# Changing a nanobody against a bacterial EFTu-like domain

The target is a bacterial translation elongation factor EFTu-like domain-containing protein.

Target sequence: MPNEETQPPEEEKLIGEITHYFSNIEVAVIELSGALKVGDSIRIVGGVETDFTQTVESMEIEHEKVKEAKAGDSVGLKVSQKIREGYKVYKV

Starting nanobody, numbered sequentially: QVQLQESGGGLVQAGGSLRLSCAASGTSSIIKYMGWYRQAPGKEREFVAAIYDDGYKRYADSVKGRFTISRDNAKNTVYLQMNSLKPEDTAVYYCAVGERYYRFAGGELYWGQGTQVTVSS

All structures here are computed, as is every verdict on whether binding rises, falls or holds.

## Round 1: Y52->F and A105->F

The binder's Y52, in CDR2, rests against target F22, while A105, in CDR3, makes no lasting contact. Is predicted binding better after Y52->F and A105->F, or not?

Better, yes, and the pair becomes the running best. F52 keeps the F22 contact, and F105 reaches target I25 and V27. Covering these hydrophobic residues plausibly helps, though neither change is tested alone.

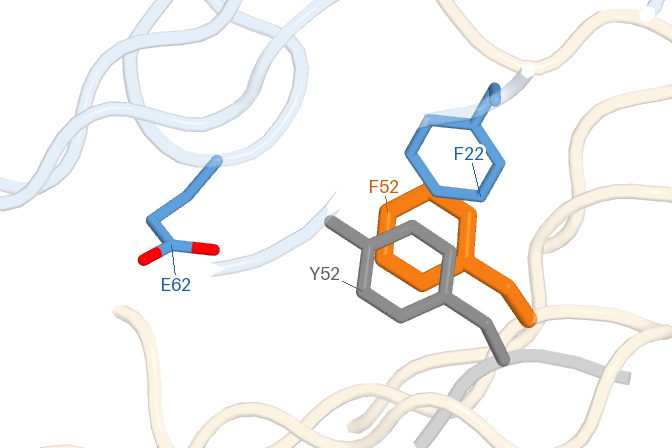
Y52->F near target F22 and E62, with the old side chain gray, the new one orange and target residues blue. Throughout, dashed lines are the polar contacts of just the one model drawn; the text follows the consensus of the predictions, so the two can differ.

## Round 2: D54->I

D54, in CDR2, hydrogen-bonds to target H20 and touches F22. Does D54->I do anything to predicted binding?

Yes, it weakens it greatly, leaving no reliable binding arrangement. Isoleucine's side chain cannot hydrogen-bond, so H20 probably loses an important partner.

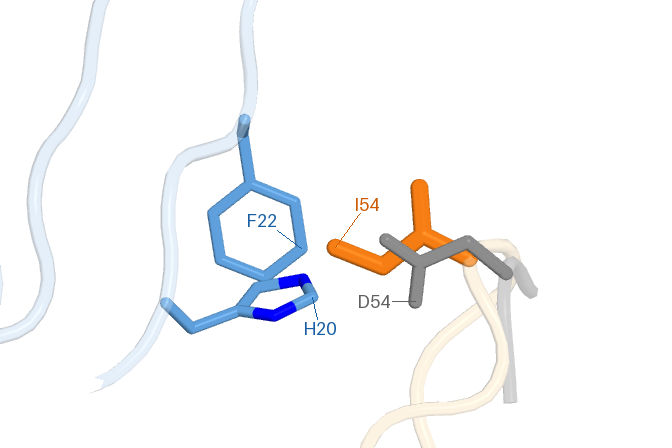
D54->I, overlaid on the earlier pose, with target H20 and F22.

## Round 3: Y56->A

Y56, in CDR2, lies against target H20 and V29. Does Y56->A send predicted binding up, down, or leave it flat?

Far down, and the model cannot place the binder with confidence. A methyl group is presumably too small to cover the surface the ring did.

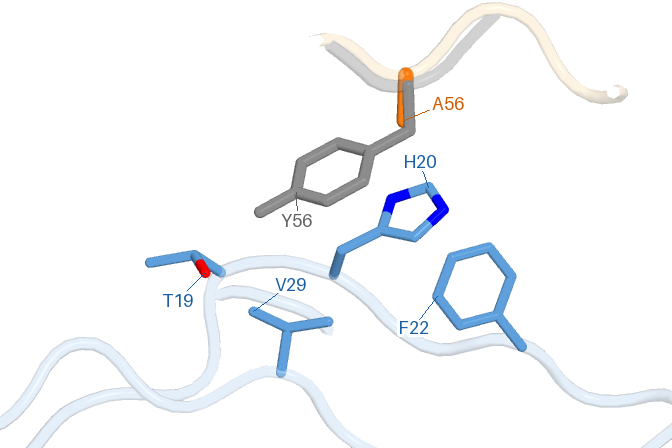
Y56->A, overlaid on the earlier pose, with target H20, F22 and V29.

## Round 4: Y33->E and Y56->F

Y33, in CDR1, leans on target H63, and Y56 meets H20 and V29. Do Y33->E and Y56->F help, hurt, or prove neutral in the prediction?

They hurt badly, and no dependable complex emerges. Glutamate replaces a ring with negative charge near target E62, while phenylalanine drops a hydroxyl. Either could be responsible.

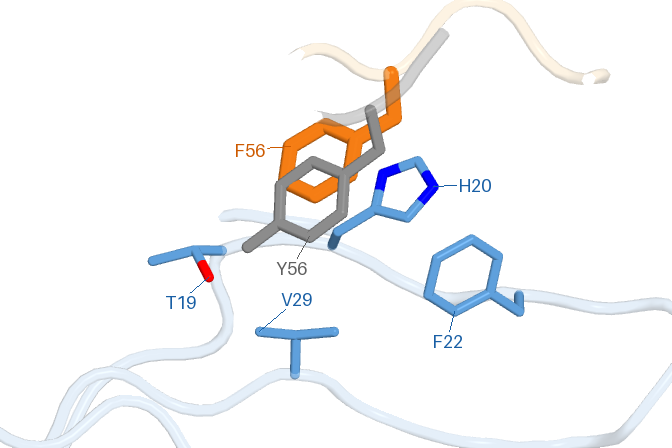
Y56->F with target H20, F22 and V29.

## Round 5: Y101->M

Y101, in CDR3, contacts target F22 and I25, and its backbone hydrogen-bonds to H63. Is predicted binding preserved, improved, or reduced following Y101->M?

Improved, making this the running best. M101 keeps all those contacts, while binder Y56 gains target F22 and binder F104 gains S58. Flexible methionine may fit this hydrophobic patch more easily and let the binder settle closer.

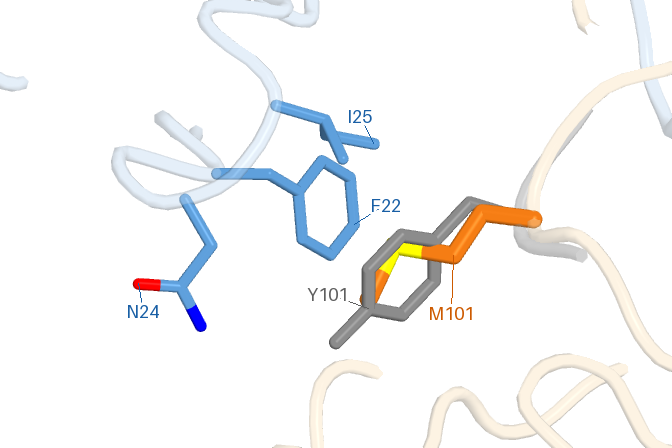
Y101->M with target F22, N24 and I25.

## Round 6: R103->F

R103, in CDR3, forms a backbone hydrogen bond to target E60 and lies along E60, H63 and K65. How does predicted binding shift, if at all, with R103->F?

It shifts downward. F103 touches only E60, and the hydrogen bond is gone. Binder R58 also loses packing with target E62, and binder F104 with S58 and M59. A rigid, nonpolar ring probably suits this charged stretch less well than arginine.

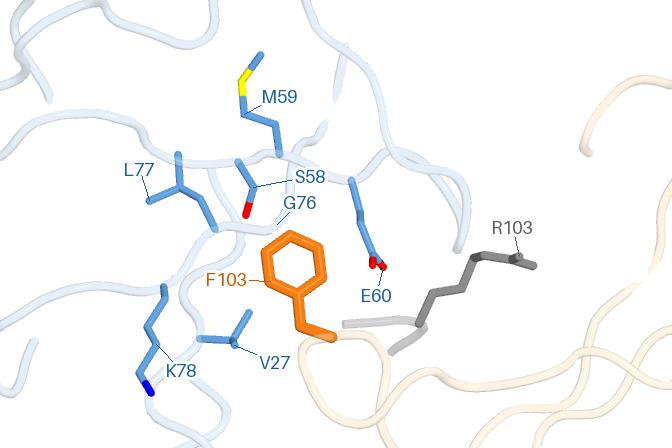
R103->F, with the old binder overlaid on the new pose, near target S58, M59 and E60.

## Round 7: Y56->K and F104->W

Y56 covers target H20, F22 and V29. F104, in CDR3, touches V27, S58, M59, E60 and G76, and bonds to E60 through its backbone. Is predicted binding better after Y56->K and F104->W?

No, it is far worse, with no trustworthy placement. Lysine gives up a ring and tryptophan may crowd its site, but their effects cannot be separated.

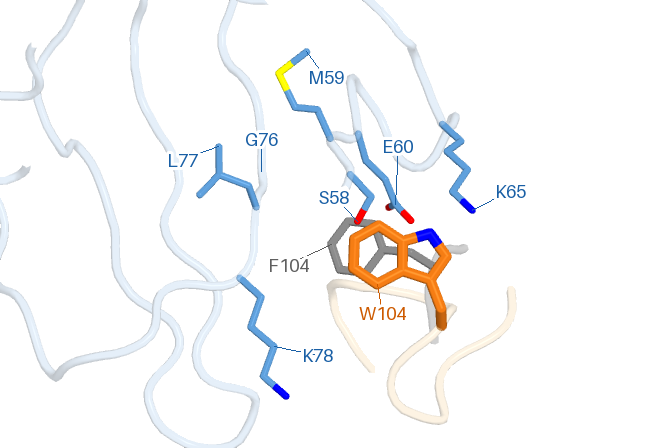
F104->W with target S58, M59, E60 and G76.

## Round 8: F52->A

The binder's F52 sits against target F22. Does F52->A affect predicted binding at all?

Yes, it weakens it sharply, and the binder's position becomes uncertain. Removing the ring likely leaves a gap beside F22.

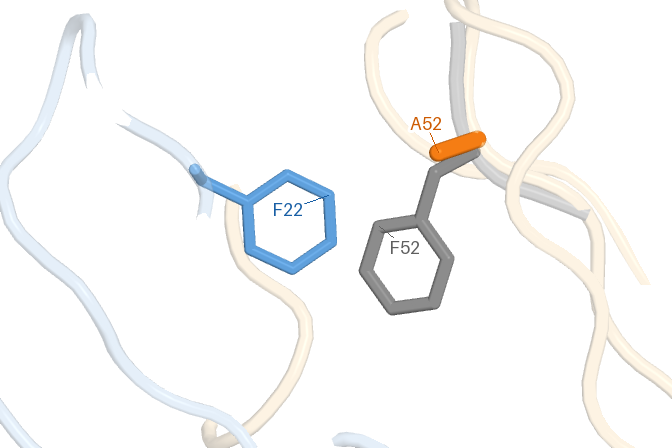
F52->A, overlaid on the earlier pose, with target F22.

## Round 9: G107->F

G107, in CDR3, only grazes target H63. Up, down, or flat: where does G107->F take predicted binding?

Steeply down, without a convincing complex. There may be no room for a ring, or the loop may need a backbone shape that glycine allows.

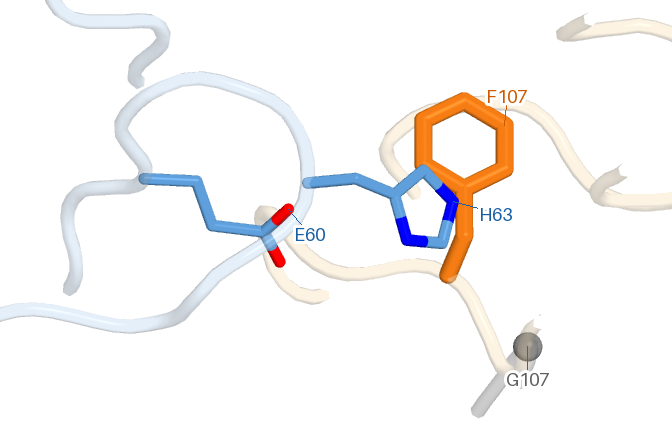
G107->F, overlaid on the earlier pose, with target E60 and H63.

## Round 10: G107->M

The same glycine, at the edge of target H63, now becomes methionine. Is G107->M predicted to help, hurt, or be neutral?

It hurts greatly, again yielding no reliable arrangement. A flexible side chain fares as poorly as a ring, suggesting that glycine's small size or backbone freedom matters.

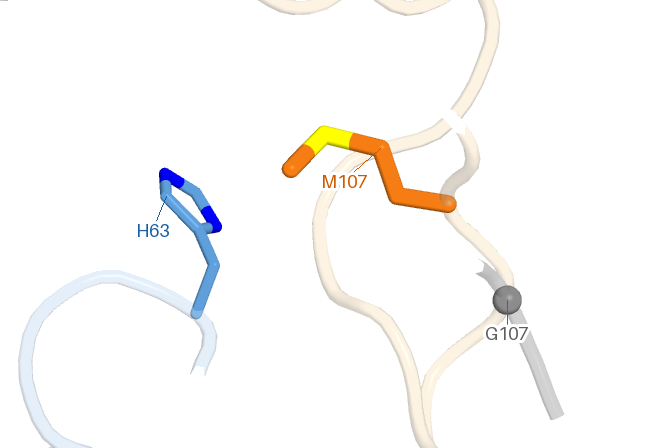
G107->M with target H63.

## Round 11: Y33->H

The binder's Y33 rests on target H63. Does Y33->H preserve, improve, or reduce predicted binding?

It reduces it severely, and the model settles on no dependable placement. Histidine is aromatic, but smaller and more polar, and may cover H63 poorly.

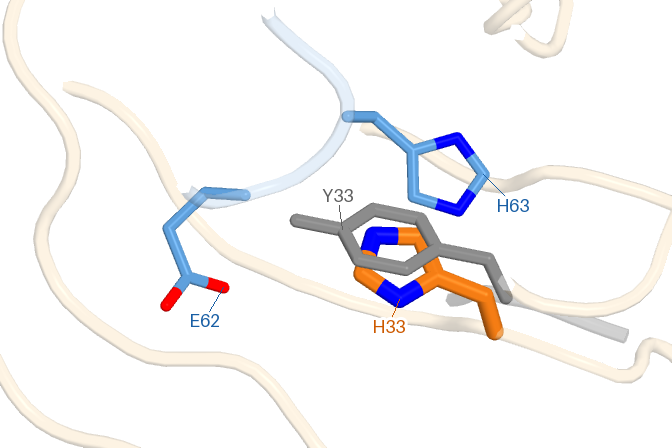
Y33->H with target E62 and H63.

## Round 12: R100->E

R100, in CDR3, hydrogen-bonds to target H63 through its backbone. Which way, if any, does predicted binding shift with R100->E?

It shifts upward, and E100 joins the running best. The backbone bond survives the charge reversal, while binder F104 loses touch with target S58 and M59. These contacts do not explain the gain.

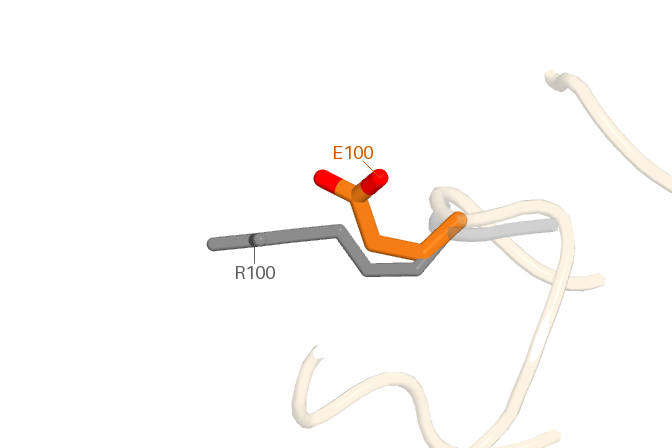
R100->E, with no target residue close enough to draw.

## Round 13: Y33->L

Y33, still against target H63, now becomes leucine. Is predicted binding better after Y33->L, or not?

It is worse. L33 still touches H63, but binder R58 loses its packing against target E62. Leucine is tolerated better than histidine, so hydrophobic bulk seems useful here, with tyrosine's broad ring fitting best.

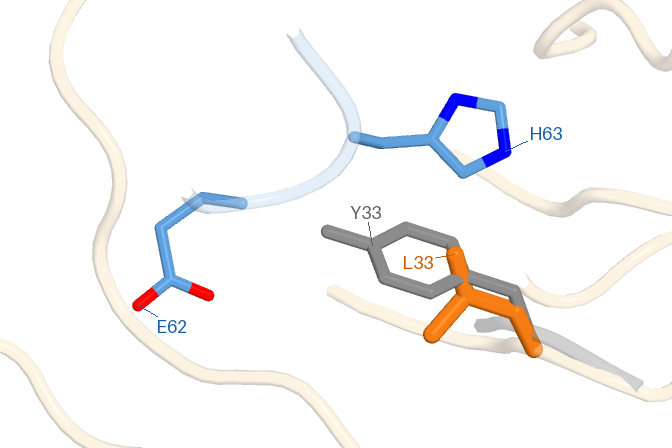
Y33->L with target E62 and H63.

## Round 14: F52->I

F52 remains in contact with target F22. Does F52->I do anything to predicted binding?

Yes, it weakens it drastically, leaving no credible complex. Since tyrosine and phenylalanine hold F22 while alanine and isoleucine do not, the site probably needs a flat aromatic ring.

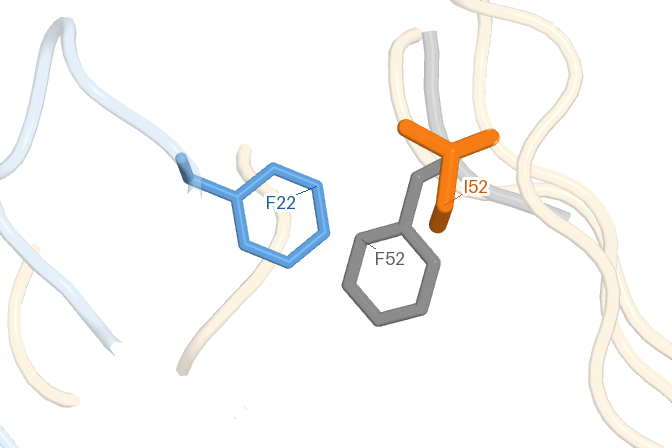
F52->I with target F22.

## Round 15: D53->S and F104->L

D53, in CDR2, has no persistent target contact. F104 touches target V27, E60 and G76, with a backbone bond to E60. Is predicted binding up, down, or flat with D53->S and F104->L?

Up, and both enter the running best. S53 makes no lasting contact either. L104 keeps the E60 bond but trades its other contacts for K78, and binder M101 loses its backbone bond to target H63. Leucine may fit more easily, or removing D53's charge may help; this round cannot tell which.

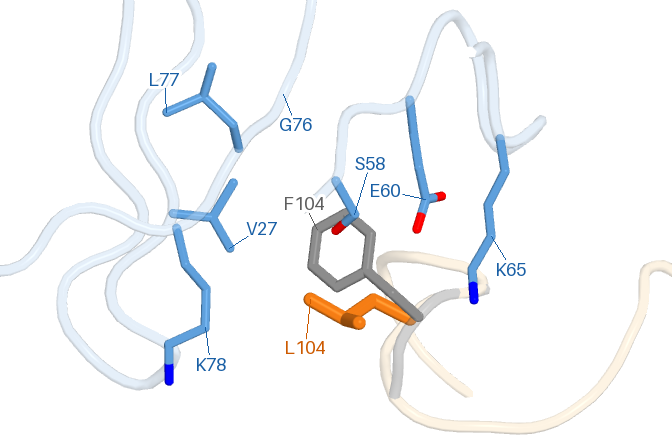
F104->L with target V27, E60, G76 and K78.

## Round 16: S28->I

S28, in CDR1, does not consistently touch the target. In the prediction, does S28->I help, hurt, or stay neutral?

It is about neutral, so the running best stands. I28 finds no partner either, which likely explains the result, although binder R103 loses a hydrogen bond to the backbone of target H63.

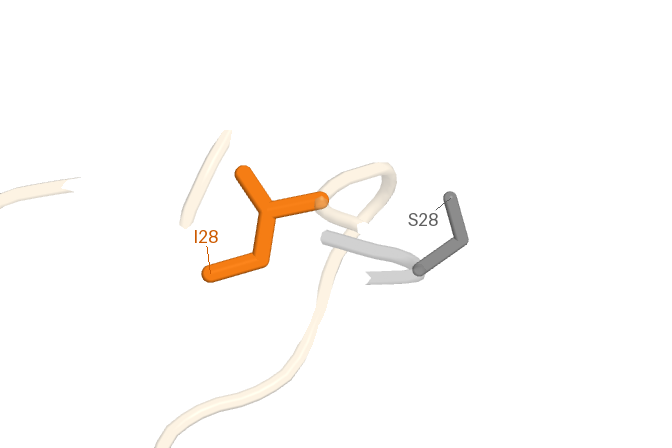
S28->I, with no target residue close enough to draw.

## Round 17: I30->S

I30, also in CDR1, has no regular partner on the target. Is predicted binding preserved, improved, or reduced following I30->S?

Roughly preserved, and the change is not kept. S30 likewise stays out of the interface, so its polarity probably matters little.

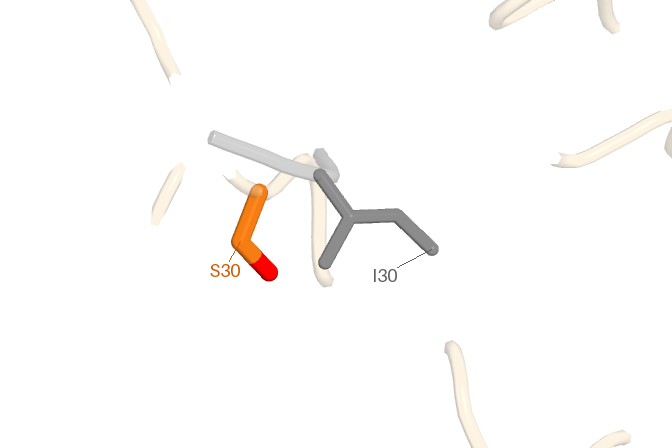
I30->S, with no target residue close enough to draw.

## The overall best design

The best design comes from round 15 and carries Y52->F, D53->S, R100->E, Y101->M, F104->L and A105->F. It is predicted to bind far better than the starting nanobody, with a confidently modelled interface.

Final sequence: QVQLQESGGGLVQAGGSLRLSCAASGTSSIIKYMGWYRQAPGKEREFVAAIFSDGYKRYADSVKGRFTISRDNAKNTVYLQMNSLKPEDTAVYYCAVGEEMYRLFGGELYWGQGTQVTVSS

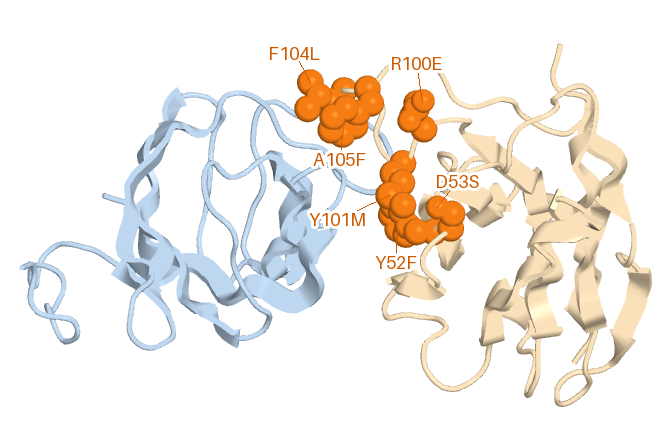
The final complex, with the target pale blue, the binder pale orange and the changed side chains as orange spheres.

## What this target wants from a binder

The predictions favor hydrophobic cover over target F22, I25, V27 and V29. On the binder, that means an aromatic ring at 52, tyrosine at 56, methionine at 101, and the untested Y102. F105 and L104 extend the cover to target K78, although each arrives with a second change. At the patch's edge, binder D54 supplies a hydrogen bond to target H20.

The target's loop from E60 to K65 takes a more polar set of partners. Binder positions 100, 103 and 104 make backbone hydrogen bonds there, with glutamate favored over arginine at 100 and arginine over phenylalanine at 103. Tyrosine at 33 covers target H63, alongside L109. Target E62 is held by the framework's Y37 and F47 and a salt bridge from binder R58; those residues and L109 are never varied.

The predictions argue against losing the rings at binder positions 33, 52 and 56, putting a nonpolar residue at 54 or 103, and adding bulk at G107. The changes tried at 28 and 30, away from the interface, make little predicted difference.